Designing a minibinder for a bacterial DnaJ domain protein, step by step

The target is a heat shock protein DnaJ domain protein from Bacteria, and the sequence shown may be just one domain of it.

Target sequence: MYPFLVFSLPHDATDEQVEARYRALARVCPPDRAGAAFAIVGAAYEQLRNARARVRTRLFYREVDPAALWRDYAAWLRLRPRRRLSPAALARLIRGREGGAPRHP

Starting design, a minibinder: SVDELIDLAVEVLAKRFGIKDKKKLRKELEKLYEELEKQLKKMGIEDVDDYERAFMVYEFARNYLELKKEKEKQ

Structure prediction before any mutation:
């Protein structure tokens, strides 16, 4: 799966943002109750954990067909913990004015 | 409203990626929104509301446009 979509991060994400997203997702995907989602989050973390990994990941996915990318995203949505955020909170995320990493899954 | 979130996504994405034709971008996001709704229904996913669906369209479009930008740098 495309790890930037799993983590809800742009391509210019920092190590700090990746670590914060990993912790936020791991809190709601415990391996004993959400093993499939936890495995996906762990695999995504390995692809994003440092700048070299993020570059390698972007180079691999740049040739991916949009339909395949969409199918990967839809498959993740089946397993992803629901955010349950207000419309105002979602607007803040789109604007990017929250600094730091979001605490929601 | 959902339209307000989509309008916001259009403004943010157009600014970030230098897209001048915002009307075309909005139509593309609306198409993705409709397609996502169909896919969620087909998958039996019923607990994603309209607002979350609009945000998912934004997320996908952002990362897709980022990948396109990477490809154009070759």
């Amino acid at each position: 799966m495309y790890p930037f979509l799993v983590f809800s991060l742009p391509h210019d994400a920092t190590d700090e943002q990746v670590e914060a997203r990993y912790r936020a997702l791991a809190r709601v995907c415990p391996p004993d109750r959400a093993g499939a989602a936890f495995a996906i989050v762990g695999a995504a973390y390995e692809q994003l954990r440092n700048a070299r990994a993020r570059v390698r990941t972007r180079l691999f996915y740049r040739e991916v067909d949009p339909a395949a990318l969409w199918r990967d995203y839809a498959a993740w949505l089946r397993l992803r913990p629901r955010r349950r955020l207000s419309p105002a909170a979602l607007a803040r995320l789109i604007r990017g004015r929250e600094g730091g990493a979001p605490r929601h899954p | 409203s959902v339209d307000e979130l989509i309008d916001l996504a259009v403004e943010v994405l157009a600014k970030r990626f230098g897209i001048k034709d915002k009307k075309k971008l909005r139509k593309e996001l609306e198409k993705l929104y409709e397609e996502l709704e169909k896919q969620l229904k087909k998958m039996g996913i019923e607990d994603v509301d309209d607002y979350e669906r609009a945000f998912m369209v934004y997320e996908f479009a952002r990362n897709y446009l980022e990948l396109k930008k990477e490809k154009e740098k070759q």

Everything said here about structure and binding comes from computer predictions, not from laboratory measurements.

Problem: The starting design is our first working design. Would its Asp47 to Tyr variant be predicted to bind the target less well?

Solution: No, it is predicted to bind about as well, and the working design stays as it is. Asp47 sits in the loop before the binder's third helix, where it packs against the target's Arg82 and forms a salt bridge with it. Tyr47 gives up the charge pairing but still packs on Arg82. Contact with the larger aromatic ring may make up for the lost charge.

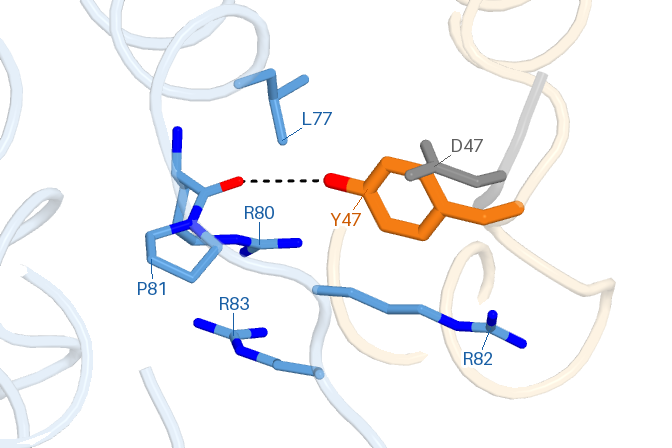
Asp47 to Tyr beside the target's Arg82 and its neighbors, with the old side chain in gray, the new one in orange and the target's residues in blue. In every panel, a dashed line is a polar contact in that particular model; the text counts only contacts that most of the models share.

Problem: Would ordering Tyr51 to Thr together with Asn63 to Ile, both in the third helix, give me a better binder than the working design?

Solution: No, the model expects an equivalent binder, so neither replacement is kept. Thr51 still packs on the target's Pro87, as Tyr51 does. Asn63 packs on the target's Tyr2 and Leu5 and hydrogen-bonds to the backbone of Leu9. Ile63 loses that bond but adds contact with Phe4. The greasy gain may offset the polar loss, though with two replacements made together their effects can't be separated.

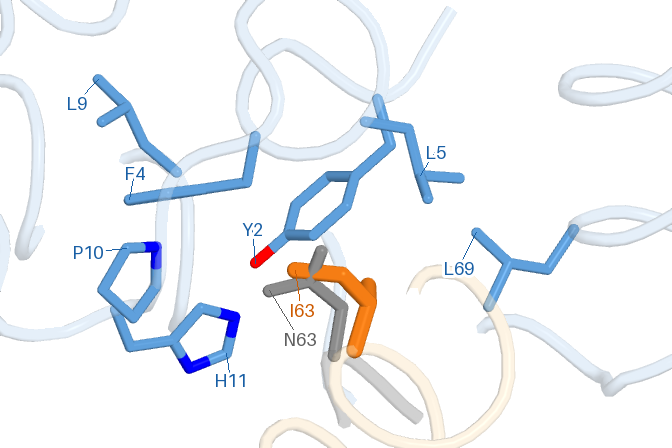
Asn63 to Ile, shown with the target's Tyr2, Phe4, Leu5 and Leu9.

Problem: What happens to predicted binding if we go with Tyr58 to Leu, in the third helix?

Solution: It gets weaker, by a plain margin, and the working design is unchanged. Tyr58 packs on the target's Ile94 and hydrogen-bonds to that residue's backbone. Leu58 keeps the packing but has no polar group to make the bond, which is the likely reason for the drop.

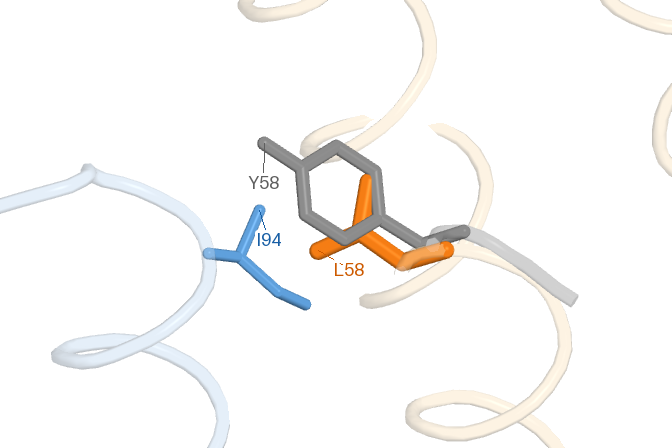
Tyr58 to Leu, next to the target's Ile94.

Problem: Does the Phe55 to Val variant, also changed in the third helix, show enhanced predicted affinity over the working design?

Solution: Yes, enhanced, and Val55 is carried forward. Phe55 packs on the target's Arg83, Leu90, Leu93 and Ile94, while Val55 touches only Leu90 and Ile94. The direct contacts therefore don't explain the gain. Perhaps the smaller side chain relieves some crowding. Elsewhere, the binder's Leu5 now reaches the target's Ile94, and its Leu32 reaches Trp70.

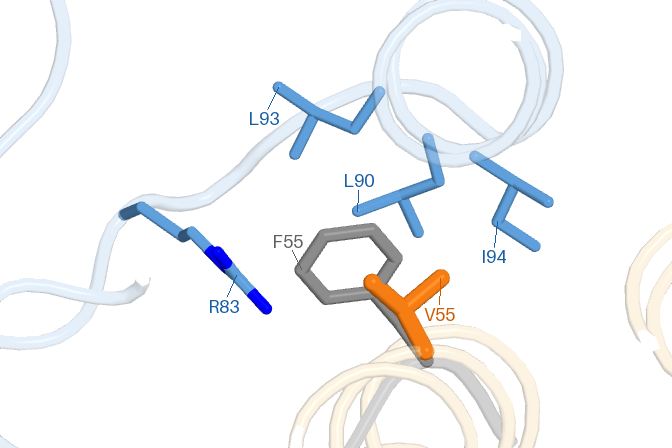
Phe55 to Val, with the target's Arg83, Leu90, Leu93 and Ile94.

Problem: Would the Glu52 to Gln variant be predicted to bind the target less well than the working design, which now carries Val55?

Solution: Yes, far less well, so Glu52 stays. From the third helix, it forms a salt bridge with the target's Arg83. Gln52 is almost the same size but carries no charge, and it makes only marginal contact with Arg83, Leu85 and Leu90. Losing the negative charge next to an arginine is the probable cause.

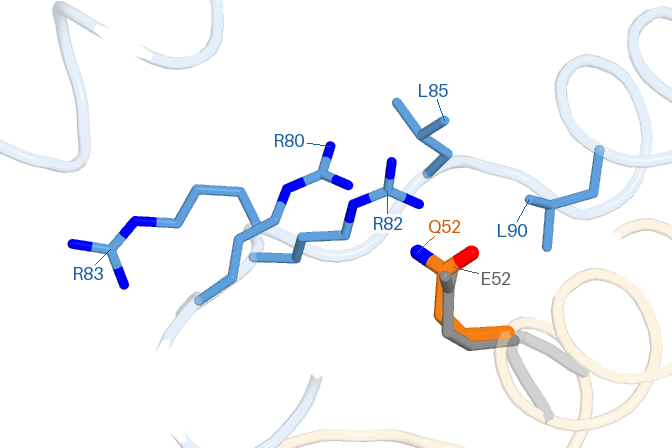
Glu52 to Gln, near the target's Arg80, Arg82, Arg83, Leu85 and Leu90.

Problem: Would ordering Leu36 to Phe, in the second helix, give me a better binder than I have now?

Solution: No, the prediction is a much worse binder, and Leu36 is retained. Leu36 packs on the target's Trp70 and Leu77. Phe36 holds on to Trp70 but trades Leu77 for Tyr73, and the binder's Phe60 loses its contact with the target's Leu5. The bulkier ring probably fits this spot poorly.

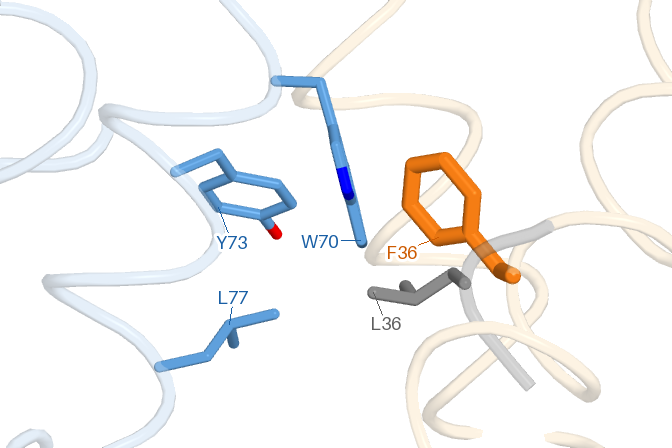
Leu36 to Phe, with the target's Trp70, Tyr73 and Leu77.

Problem: What happens to predicted binding if we go with Tyr58 to Phe, which takes away only the hydroxyl group?

Solution: Binding gets weaker, again by a plain margin, and Tyr58 stays. Phe58 still packs on the target's Ile94, but the hydrogen bond to that residue's backbone is gone. Since the aromatic ring remains, the hydroxyl itself appears to matter.

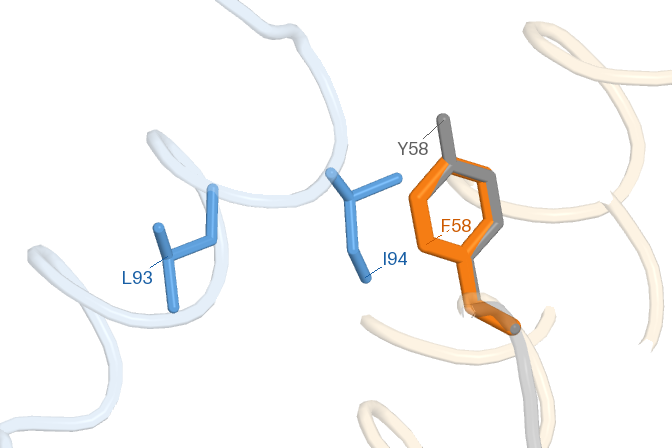
Tyr58 to Phe, beside the target's Leu93 and Ile94.

Problem: Does the Glu66 to Asp variant, with its shorter acid in the third helix, show enhanced predicted affinity over the working design?

Solution: No, diminished, and Glu66 is kept. Glu66 packs on the target's Pro10 and His11 and hydrogen-bonds to the backbone of His11, despite lying close to the like-charged Asp12. Asp66 keeps the bond and the His11 contact but no longer touches Pro10, perhaps because it is shorter.

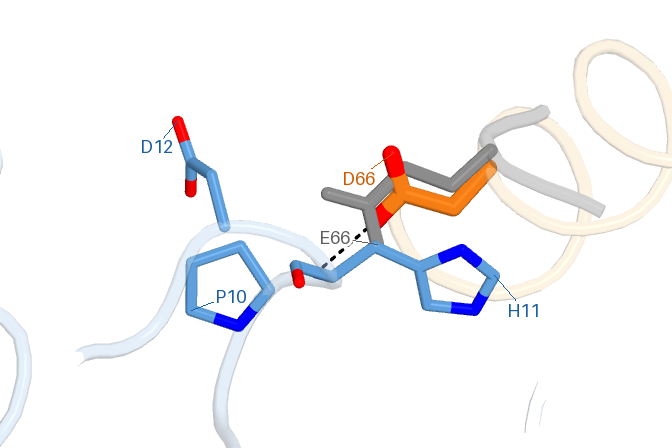
Glu66 to Asp, with the target's Pro10, His11 and Asp12.

Problem: Would the Glu66 to Lys variant, which reverses the charge, be predicted to bind less well than the working design?

Solution: Yes, far less well, so Glu66 remains. A positive charge might seem welcome near the target's Asp12, but the model doesn't place Lys66 with any confidence. None of Glu66's contacts with Pro10 and His11 can be counted on in the variant, and the prediction offers no clear replacement for them.

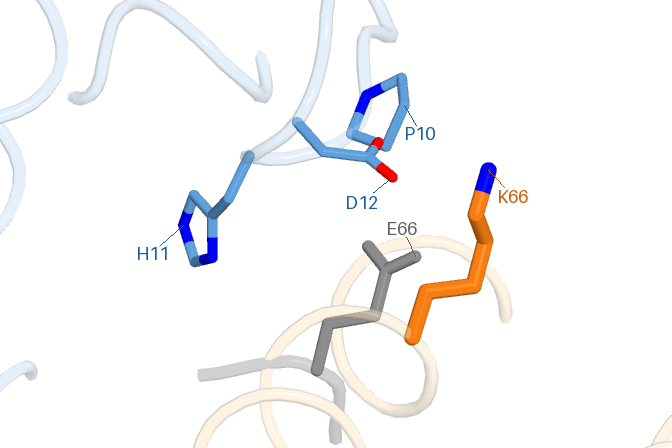
Glu66 to Lys, near the target's Pro10, His11 and Asp12.

Problem: Would ordering Leu36 to Val, a smaller greasy side chain, give me a better binder than I have now?

Solution: No, a much worse one is predicted, and Leu36 stays. Val36 still packs on the target's Trp70 but loses Leu77. The binder's Leu32 and Glu35 also lose their contacts with Trp70. Val is probably too small here, just as Phe seems too bulky.

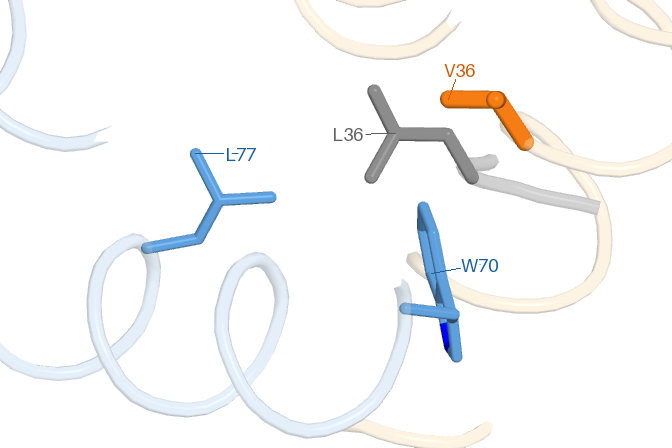
Leu36 to Val, with the target's Trp70 and Leu77.

Problem: What happens to predicted binding if we go with Asn63 to Asp?

Solution: It gets much weaker, so Asn63 stays. In the current working design, Asn63 packs on the target's Tyr2, Phe4 and Leu5 and hydrogen-bonds to the backbones of Leu5 and Leu9. Asp63 keeps only the Tyr2 contact. The two side chains are similar in size, so the added negative charge is the likely problem.

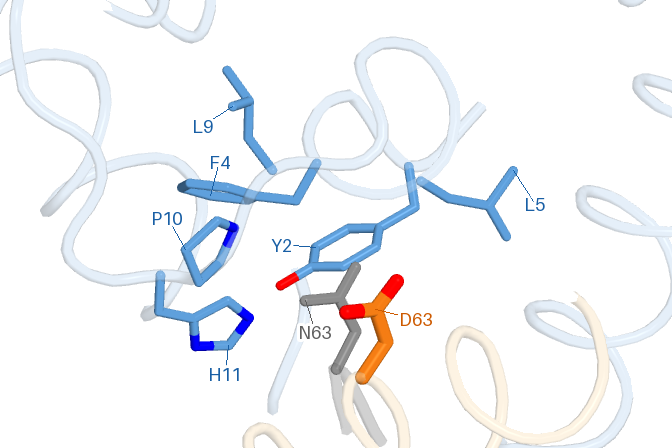
Asn63 to Asp, with the target's Tyr2, Phe4, Leu5 and Leu9.

Problem: Does the variant with both Phe60 to Pro and Leu67 to Pro, in the third helix, show enhanced predicted affinity over the working design?

Solution: No, it is severely diminished, and both replacements are dropped. Phe60 packs on the target's Leu5, Leu69, Trp70 and Tyr73, and Leu67 on its Tyr2, His11, Tyr61 and Arg62. Neither proline is placed confidently. Proline tends to break helices, which probably hurts here, but the two can't be judged separately.

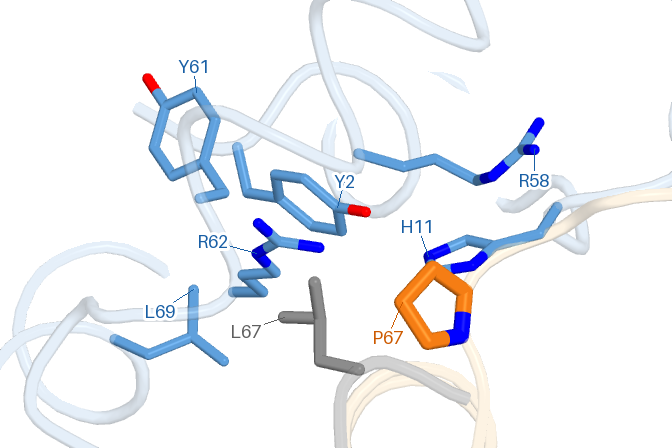
Leu67 to Pro, with the variant laid onto the earlier design's pose, near the target's Tyr2, His11, Tyr61 and Arg62.

Problem: Would the Asn63 to Leu variant be predicted to bind less well than the working design?

Solution: Yes, far less well, and Asn63 is kept. Leu63 still packs on the target's Tyr2, Phe4 and Leu5, but the hydrogen bonds to the backbones of Leu5 and Leu9 disappear. With the packing intact, the missing polar group is the likely culprit.

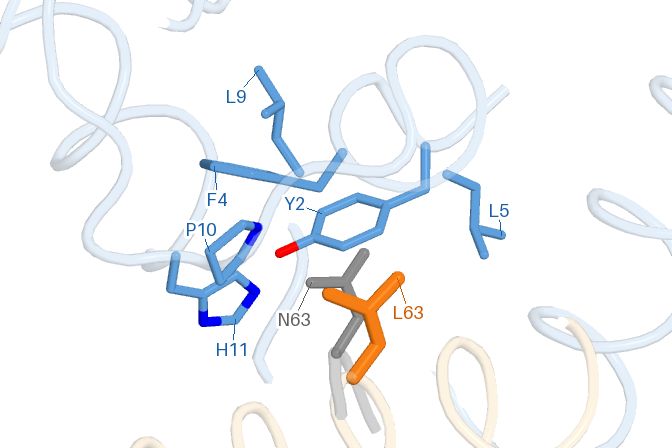
Asn63 to Leu, with the target's Tyr2, Phe4, Leu5 and Leu9.

Problem: Would ordering Met43 to Ile, in the second helix, together with Leu67 to Glu give me a better binder than I have now?

Solution: No, a much worse binder is predicted, and neither replacement is kept. Ile43 still packs on the target's Arg78, and its backbone hydrogen-bonds to that residue. Glu67 gains salt bridges with Arg58 and Arg62 but loses Tyr2, His11 and Tyr61. Swapping a greasy side chain for a charged one may cost more than the new charge pairs return, though the pairing leaves this unproven.

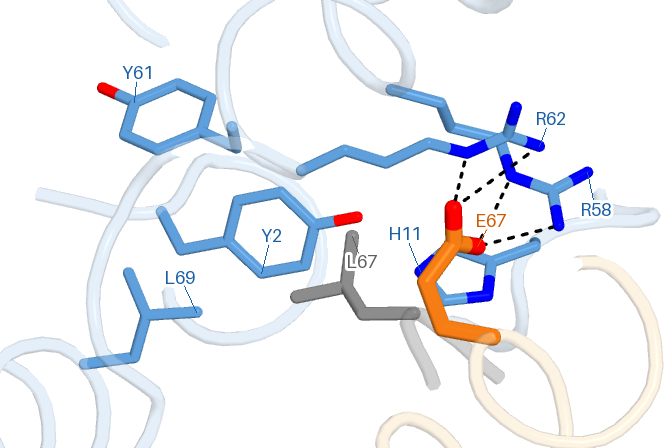
Leu67 to Glu, with the target's Tyr2, His11, Arg58, Tyr61 and Arg62.

Problem: What happens to predicted binding if we go with Met43 to Glu together with Glu70 to Asp, near the end of the third helix?

Solution: It improves, and both replacements join the working design. Met43 only packs on the target's Arg78, whereas Glu43 forms a salt bridge with it. Asp70 keeps Glu70's salt bridge with Arg58, loses the packing there and gains a hydrogen bond to His11. Opposite charges meeting at Arg78 may help, but the two replacements can't be credited individually.

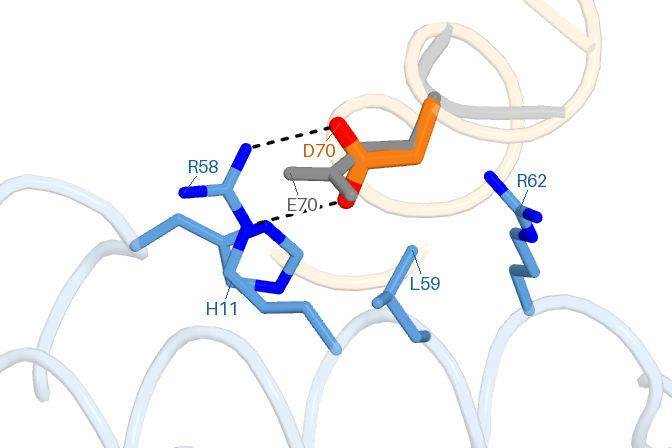
Glu70 to Asp, with the target's His11, Arg58, Leu59 and Arg62.

Problem: Does the Asn63 to Ile variant, this time without a change at Tyr51, show enhanced predicted affinity over the working design?

Solution: No, strongly diminished, so Asn63 stays. Ile63 packs on the target's Tyr2, Phe4 and Leu5 but loses the hydrogen bonds to the backbones of Leu5 and Leu9. The same replacement, paired with Tyr51 to Thr, looked neutral in the starting design. There Asn63 bonded only to Leu9, so it may have had less to lose.

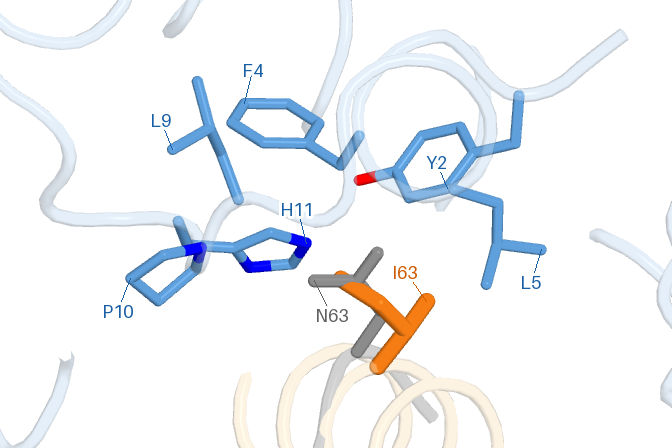
Asn63 to Ile in the later working design, with the target's Tyr2, Phe4, Leu5 and Leu9.

Problem: Would the Met56 to Tyr variant, changed in the third helix, be predicted to bind less well than the working design?

Solution: No, it is predicted to bind better, and Tyr56 is carried forward. Met56 packs on the target's Tyr73, Leu77 and Arg80, and its backbone hydrogen-bonds to Tyr73. Tyr56 keeps all of this and adds contact with Arg83. The larger aromatic side chain probably covers more of the surface, even though a few polar contacts elsewhere are lost.

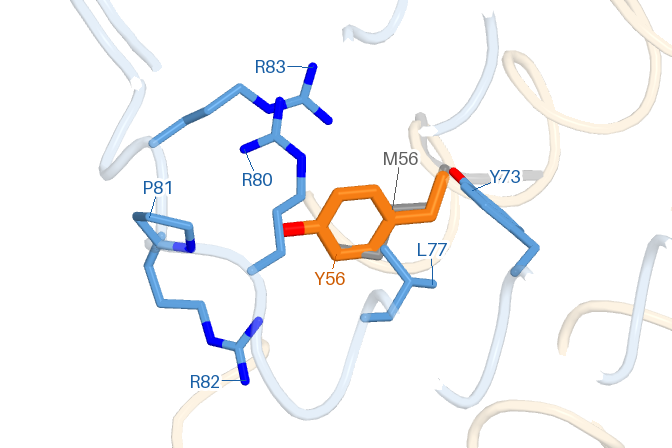
Met56 to Tyr, with the target's Tyr73, Leu77, Arg80 and Arg83.

The best design overall is therefore the starting design with Met43 to Glu, Phe55 to Val, Met56 to Tyr and Glu70 to Asp. It is predicted to bind far better than the start, through an interface modelled with confidence.

Final design: SVDELIDLAVEVLAKRFGIKDKKKLRKELEKLYEELEKQLKKEGIEDVDDYERAVYVYEFARNYLELKKDKEKQ

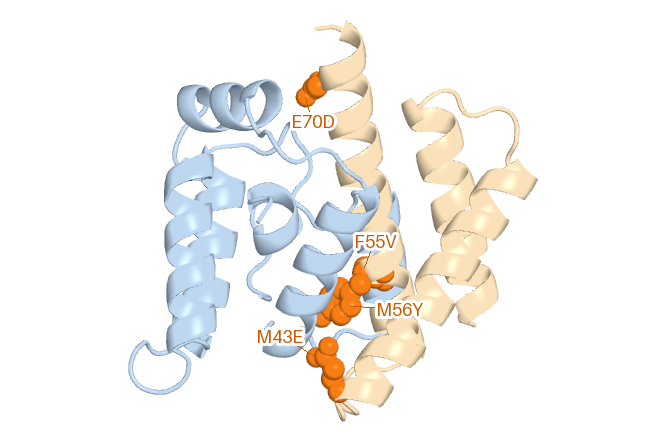
The whole final complex, with the target in pale blue, the binder in pale orange and the side chains that differ from the start as orange spheres.

What does this target want from a binder? The predictions favor a greasy core flanked by well-placed charges. At the core, the binder's Leu36 meets the target's Trp70 and Leu77, and both a larger and a smaller side chain do much worse there. Position 55 prefers Val to Phe against Leu90 and Ile94, while position 56 gains from a broad aromatic side chain. Phe60 and Leu67 also sit on greasy surface, but they were changed only alongside other residues, so their individual worth is less certain.

Around the core, the target's arginines favor acids. Glu52 opposite Arg83 needs its charge. Glu43 opposite Arg78 and Asp70 opposite Arg58 look favorable, but only as a pair. Asp47 opposite Arg82 is more forgiving, since Tyr does about as well.

Some positions need a precise polar group. Tyr58 needs both its packing on Ile94 and its hydroxyl. Glu66 suits Pro10 and His11 better than a shorter acid or a lysine does. Asn63 is best left alone in the improved design, where Asp, Leu and Ile all do much worse, though Ile looked neutral earlier alongside a second change.

The predictions advise against removing charge opposite Arg83, giving up side-chain hydrogen bonds to the target's backbone for grease alone, and putting prolines in the third helix.